The target is a bacterial copper-binding protein.

Target sequence: MGPAAAADAPKAATLTVAIDGTAFQPAMLTVKAGDSVTWVNKDPFPHTVTSAAGGFDSREIAPGKSWKYTAAKKGEFTYVCIFHPTMSATLKVE

Starting minibinder sequence: SKSFKEYLEEYLKKLKELQEIVKNEGEDNIKPETIKEIKKVFREMYKILGRKDKHIRRNLKYALKIKDKSKALANMILILEDKLKEQ

Computed backbone of the complex, before any changes:
Amino acid sequence: MGPAAAADAPKAATLTVAIDGTAFQPAMLTVKAGDSVTWVNKDPFPHTVTSAAGGFDSREIAPGKSWKYTAAKKGEFTYVCIFHPTMSATLKVE
Amino acid sequence: SKSFKEYLEEYLKKLKELQEIVKNEGEDNIKPETIKEIKKVFREMYKILGRKDKHIRRNLKYALKIKDKSKALANMILILEDKLKEQ
Repeated sequence: MGPAAAADAPKAATLTVAIDGTAFQPAMLTVKAGDSVTWVNKDPFPHTVTSAAGGFDSREIAPGKSWKYTAAKKGEFTYVCIFHPTMSATLKVE
Repeated sequence: SKSFKEYLEEYLKKLKELQEIVKNEGEDNIKPETIKEIKKVFREMYKILGRKDKHIRRNLKYALKIKDKSKALANMILILEDKLKEQ
């Protein structure tokens, strides 16, 4: 009871994917459901993180900006930059 | 008159030629006259390709602004190659 109720120790993590050199680094990232992923655009060009199957779309991530996504649905989702459709990676959510 | 696809092919060739020149000069030491030619080609692309395709137009705005013209060339080459696959 009271304010000292223990911090329940949720083990949600925040992981980072760099967007650099027109590539996602790493190109395969495995996370647990509930984790967050932050894409950081280190390129001088806009990019997106877009997956129809994964149901996520960052829209434009401008140079020097980032986008954070909380991965709730388990699965393996290929995503692309819509400006560079051959620029792809995979998010695996366990 | 030229089709959109024919313009894509023409400008892709021009960009690849410029990329070879940049590689020969050194990507960190591009001559001023080469930078001027790259900008001229990007402005032509903006008028001819950018009017018809918003993704090309958006990326050309960045390509004209950034200092690293080697990266700008590489980015626009990839975009045009991908657009050609769509034709």

Every structure and outcome here reflects how a predictive model sees the interface, and none is a laboratory measurement.

Design 1 makes the binder mutations E33K and I79M. E33, on helix 2, has no steady target contact, while I79, on helix 4, only grazes target F83 and H84. The pair is predicted to be favorable for binding and becomes the baseline. M79 packs against target F83, and binder N59, L78 and D82 gain contacts with target F45, H84 and T86, respectively. K33 makes no steady contact, so the flexible methionine is the likelier contributor, though neither mutation is tested alone.

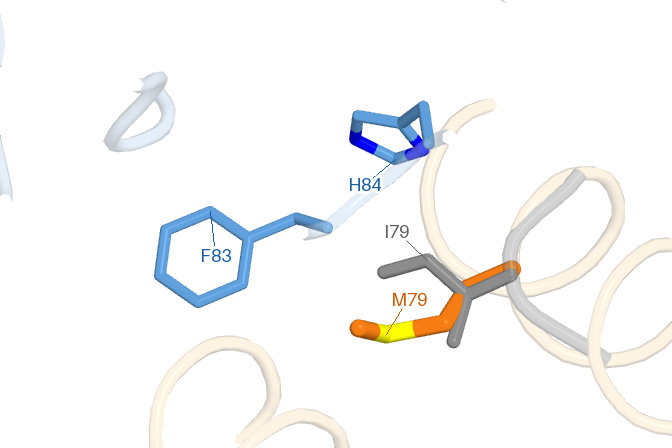
I79M beside target F83 and H84, with the old side chain gray, the new one orange and target residues blue. Only one of the repeated predictions is pictured each time, with dashes for its possible hydrogen bonds; a bond that most other predictions lack is treated as absent in the text.

Design 2 combines N75H with the reversion M79I. On helix 4, N75 packs against target F45 and hydrogen-bonds to target H84, while M79 rests on target F83. When both are introduced, the predicted complex is much weaker, and the baseline stays. The binder cannot be placed with confidence, so there are no contacts to explain the loss.

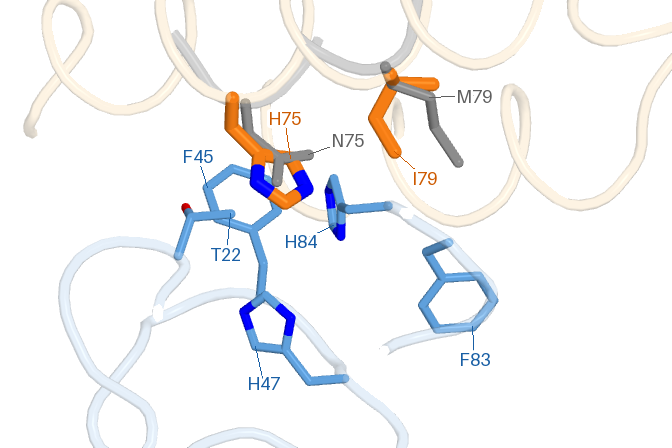
N75H and M79I with target T22, F45, H47, F83 and H84.

Design 3 makes I66E at a binder loop position that lies against target P44 and F45. After this mutation, the binder is expected to lose affinity relative to the baseline. E66 still touches target P44, but both it and binder N59 lose target F45. A carboxylate is probably a poor cover for that aromatic ring.

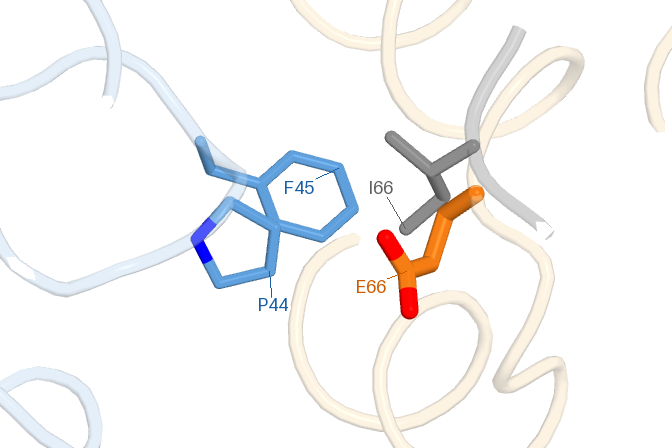
I66E beside target P44 and F45.

Design 4 makes H55I and N59Q on helix 3, where H55 touches target I82 and F83 and N59 touches target F45. The pair is computed to be unfavorable for binding. I55 keeps only target F83, Q59 makes only glancing contacts, and binder M79 comes off target F83. Thinner hydrophobic packing is the likely cost.

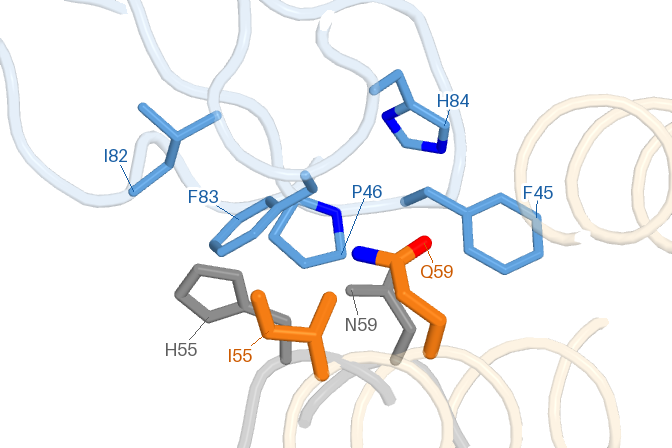
H55I and N59Q with target F45, P46, I82, F83 and H84.

Design 5 replaces the same two residues, and their contacts with target F45, I82 and F83, through H55N and N59M. The modelled complex is about as tight as the baseline, which is kept. N55 gives up target I82, while M59 packs against target P46 and F83. A gain at 59 may offset a loss at 55.

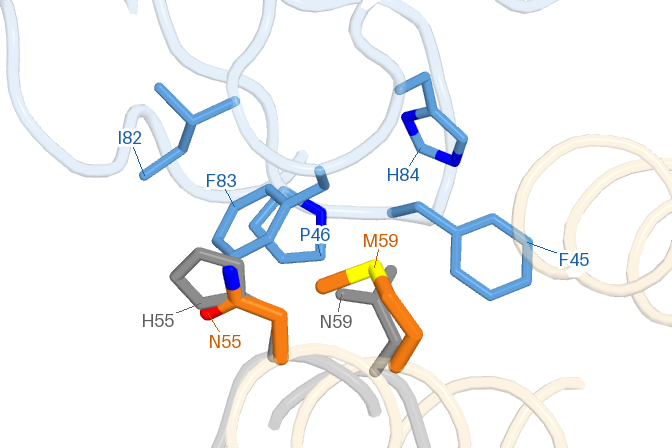
H55N and N59M with target F45, P46, I82, F83 and H84.

Design 6 makes R58A and N75E. R58, on helix 3, forms a salt bridge with target E60, and N75 contacts target F45 and H84. After these mutations, the binder shows a large predicted loss in affinity. A58 has no steady contact, while E75 keeps the asparagine's partners and adds a hydrogen bond to target T22. The missing salt bridge, a partly buried charge at 75, or both could be responsible.

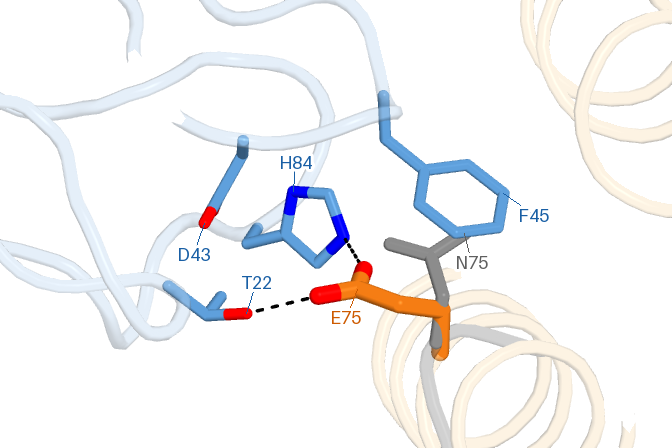
N75E among target T22, D43, F45 and H84.

Design 7 pairs R58N with D82Q. R58 bridges to target E60, and D82, on helix 4, touches target P85 and hydrogen-bonds to target T86. The pair is predicted to be strongly unfavorable for binding. N58 hydrogen-bonds to target E60, and Q82 keeps both partners and adds target H84. A neutral hydrogen bond may be a poor substitute for the charge pair, although D82Q could share the blame.

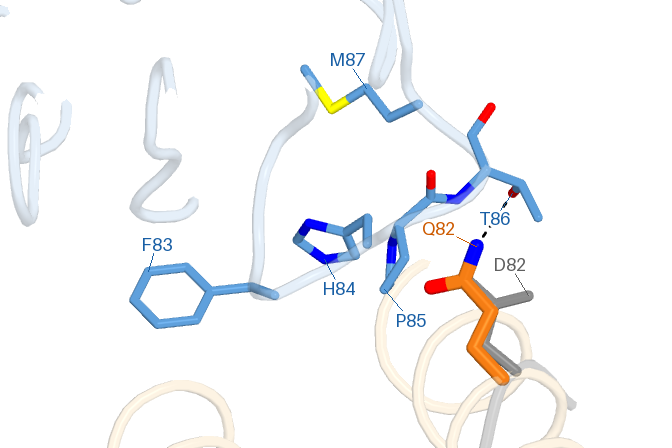
D82Q beside target H84, P85 and T86.

Design 8 makes N59L alone, replacing an asparagine that rests on target F45. When it is introduced, the predicted complex is tighter, and this design becomes the baseline. L59 spans target F45, P46 and F83, and binder R58 now also leans on target F83. Leucine plausibly suits this nonpolar patch because it fills the space without burying a polar amide.

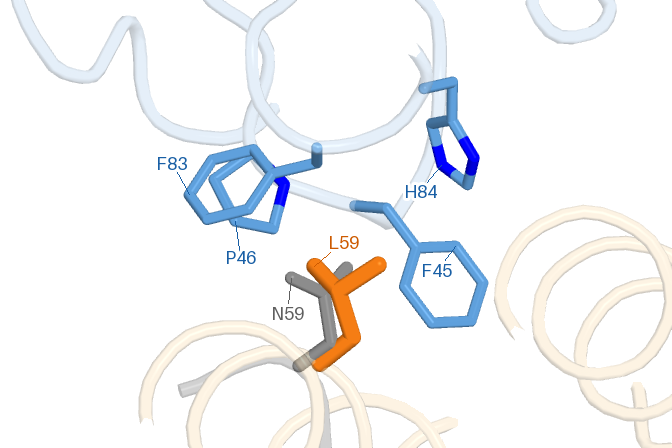
N59L among target F45, P46, F83 and H84.

Design 9 makes A74K at a helix 4 position with no steady target contact. The binder is expected to show roughly the same affinity as the baseline, and the mutation is not kept. K74 finds no partner either, probably because it points toward solvent.

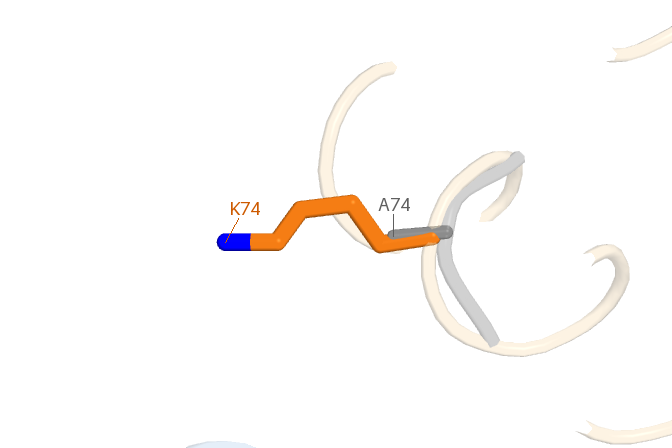
A74K, with no target residue near enough to draw.

Design 10 makes A72M on helix 4, where the alanine just brushes target F45. The mutation is computed to be highly unfavorable for binding. M72 still only brushes that ring, and binder D82 loses target P85. The contacts hardly explain so large a drop, though the extra bulk may shift the helix.

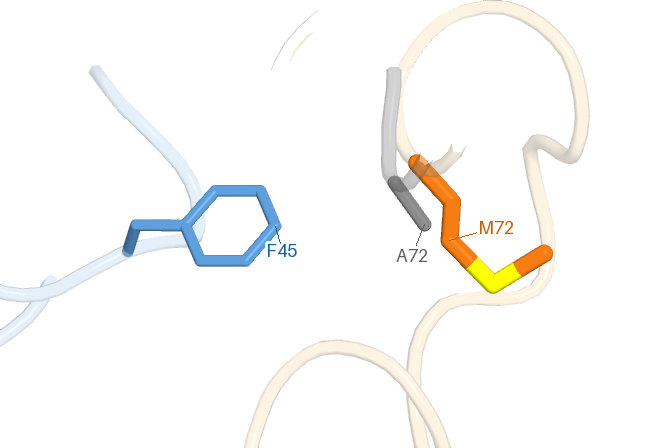
A72M beside target F45.

Design 11 makes L59F, enlarging the leucine that spans target F45, P46 and F83. With this mutation, the modelled complex is far weaker. F59 keeps those partners and adds target H84, but binder H55 loses target I82 and binder R58 loses target F83. The rigid ring may wedge its helix 3 neighbors away from the surface.

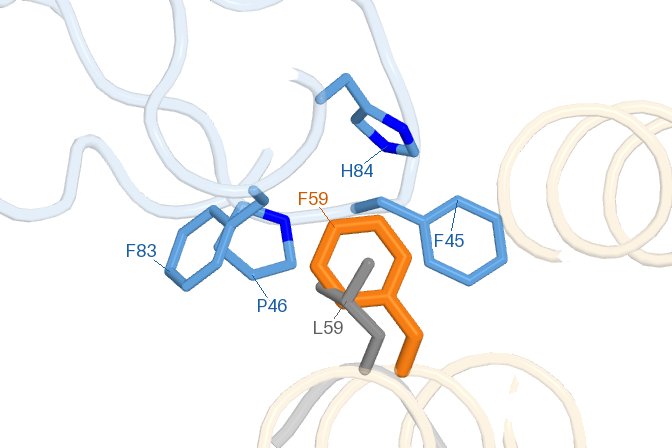
L59F among target F45, P46, F83 and H84.

Design 12 makes R58W and M79D. Both old residues touch target F83, and R58 also pairs with target E60. After these mutations, predicted affinity falls far below the baseline. No reliable bound arrangement emerges, so the cause is uncertain. Removing the salt bridge and placing an acid near a hydrophobic patch are both plausible costs.

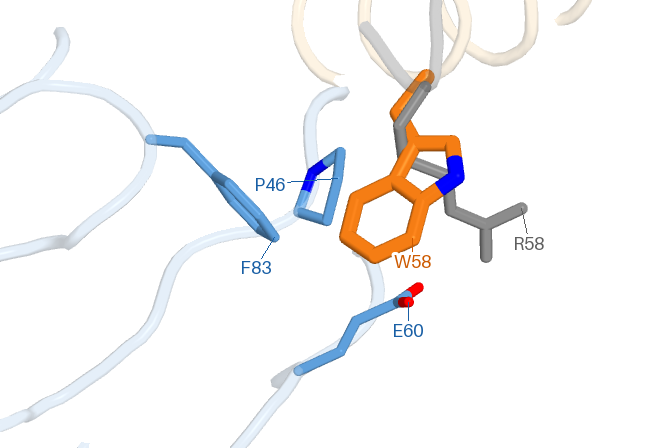
R58W with target P46, E60 and F83.

Design 13 makes N75W, replacing the amide that lies on target F45 and hydrogen-bonds to target H84. The mutation is predicted to be very unfavorable for binding. W75 touches target T22, D43, F45, H47 and H84, but the hydrogen bond is gone. Binder I66 and K71 also lose target P44, and binder D82 loses target P85. The indole seems to gain its contacts by displacing others.

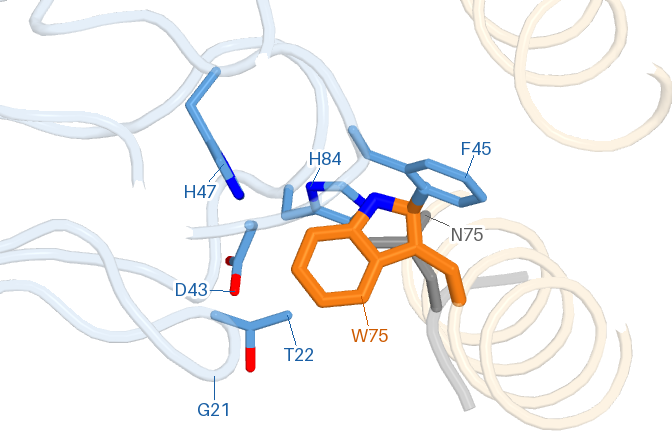
N75W among target T22, D43, F45, H47 and H84.

Design 14 makes A63V and L78H. A63, on helix 3, sits against target F45, and L78, on helix 4, covers target T22 and H84. When both are introduced, the computed complex is much weaker. V63 keeps its contact, but H78 retains only target T22. Binder L59, Y62 and I66 lose target F83, F45 and P44, respectively, and Y62 picks up target E60. Crowding at 63 or polarity at 78 could drive this rearrangement.

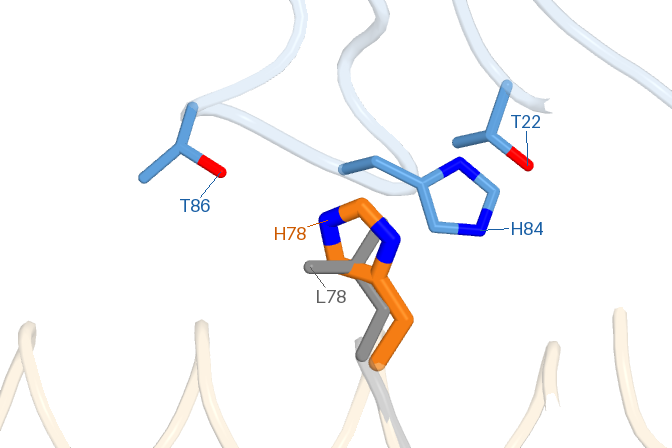
L78H beside target T22, H84 and T86.

Design 15 swaps two side chains through L59M and M79L. L59 contacts target F45, P46 and F83, and M79 contacts target F83. After the swap, the binder is expected to lose affinity. M59 keeps the same partners, but L79 only skims the surface and binder R58 leaves target F83. Looser packing around that ring may explain the loss.

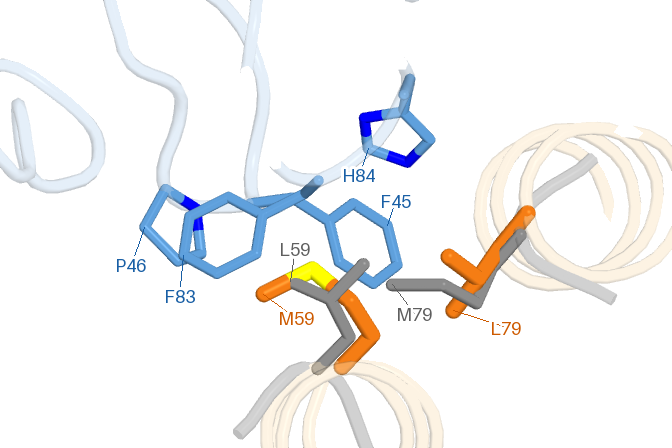
L59M and M79L with target F45, P46, F83 and H84.

Design 16 makes R58Y and L78T. R58 engages target E60 and F83, while L78 covers target T22 and H84. The pair is modelled as strongly unfavorable for binding. Y58 packs against target P46, E60 and F83, with a hydrogen bond replacing the salt bridge, and T78 scarcely reaches the leucine's partners. Lost charge pairing and lost nonpolar reach may both contribute.

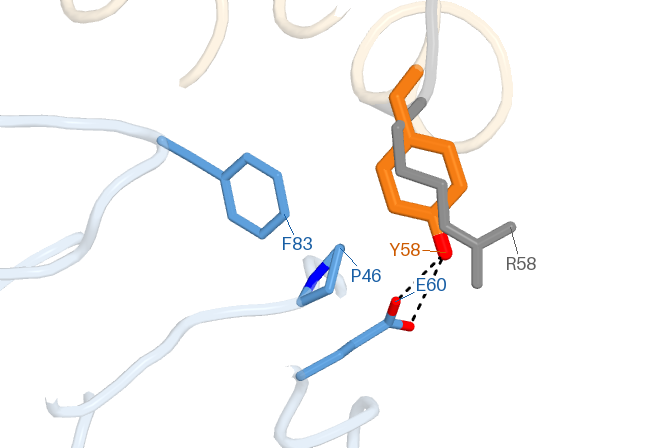
R58Y beside target P46, E60 and F83.

Design 17 makes I66V and M76I. I66 lies against target P44 and F45, and M76, on helix 4, has no steady target contact. When both are introduced, the predicted complex is tighter, and they enter the baseline. V66 keeps both partners, I76 lightly touches target F45, and binder M79 comes off target F83. The contacts do not clearly explain the gain, though a subtly better fit around target F45 is possible.

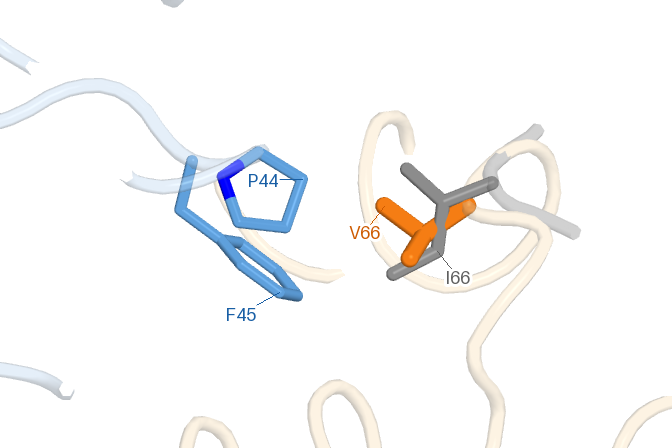
I66V beside target P44 and F45.

Design 17 is the best overall, carrying E33K, N59L, I66V, M76I and I79M, and its predicted binding is far better than that of the starting binder.

Final sequence: SKSFKEYLEEYLKKLKELQEIVKNEGEDNIKPKTIKEIKKVFREMYKILGRKDKHIRRLLKYALKVKDKSKALANIILMLEDKLKEQ

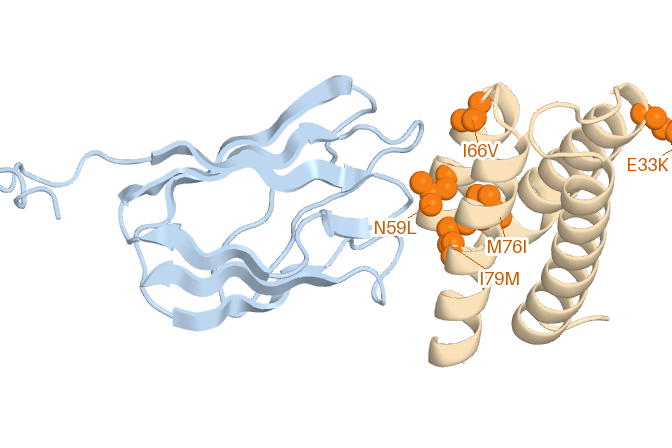
The final complex, with the target pale blue, the binder pale orange and side chains that differ from the start as orange spheres.

The predictions favor a binder that covers the target's loops around F45, P46 and F83 with snug, mostly nonpolar side chains. On the binder, leucine does best among the residues tried at 59, and position 66 suits a branched hydrophobic residue against target P44 and F45. Binder H55 covers target I82 and F83, binder Y62 lies across target F45, P46 and P63, and binder L78 covers target T22 and H84. Small alanines at binder 63 and 72 sit close to target F45.

Around this core, the predictions favor arginine at binder 58 to pair with target E60, a compact asparagine at 75 to hydrogen-bond to target H84, and aspartate at 82 to hydrogen-bond to target T86. Every design that replaces R58 fares far worse, although each also carries a second mutation, as do those that change 55, 63, 78 or 82. The changes most clearly disfavored are an acid at 66 and extra bulk such as phenylalanine at 59, methionine at 72 or tryptophan at 75. A side chain that touches more of this target can still lower predicted affinity, apparently by unseating its neighbors.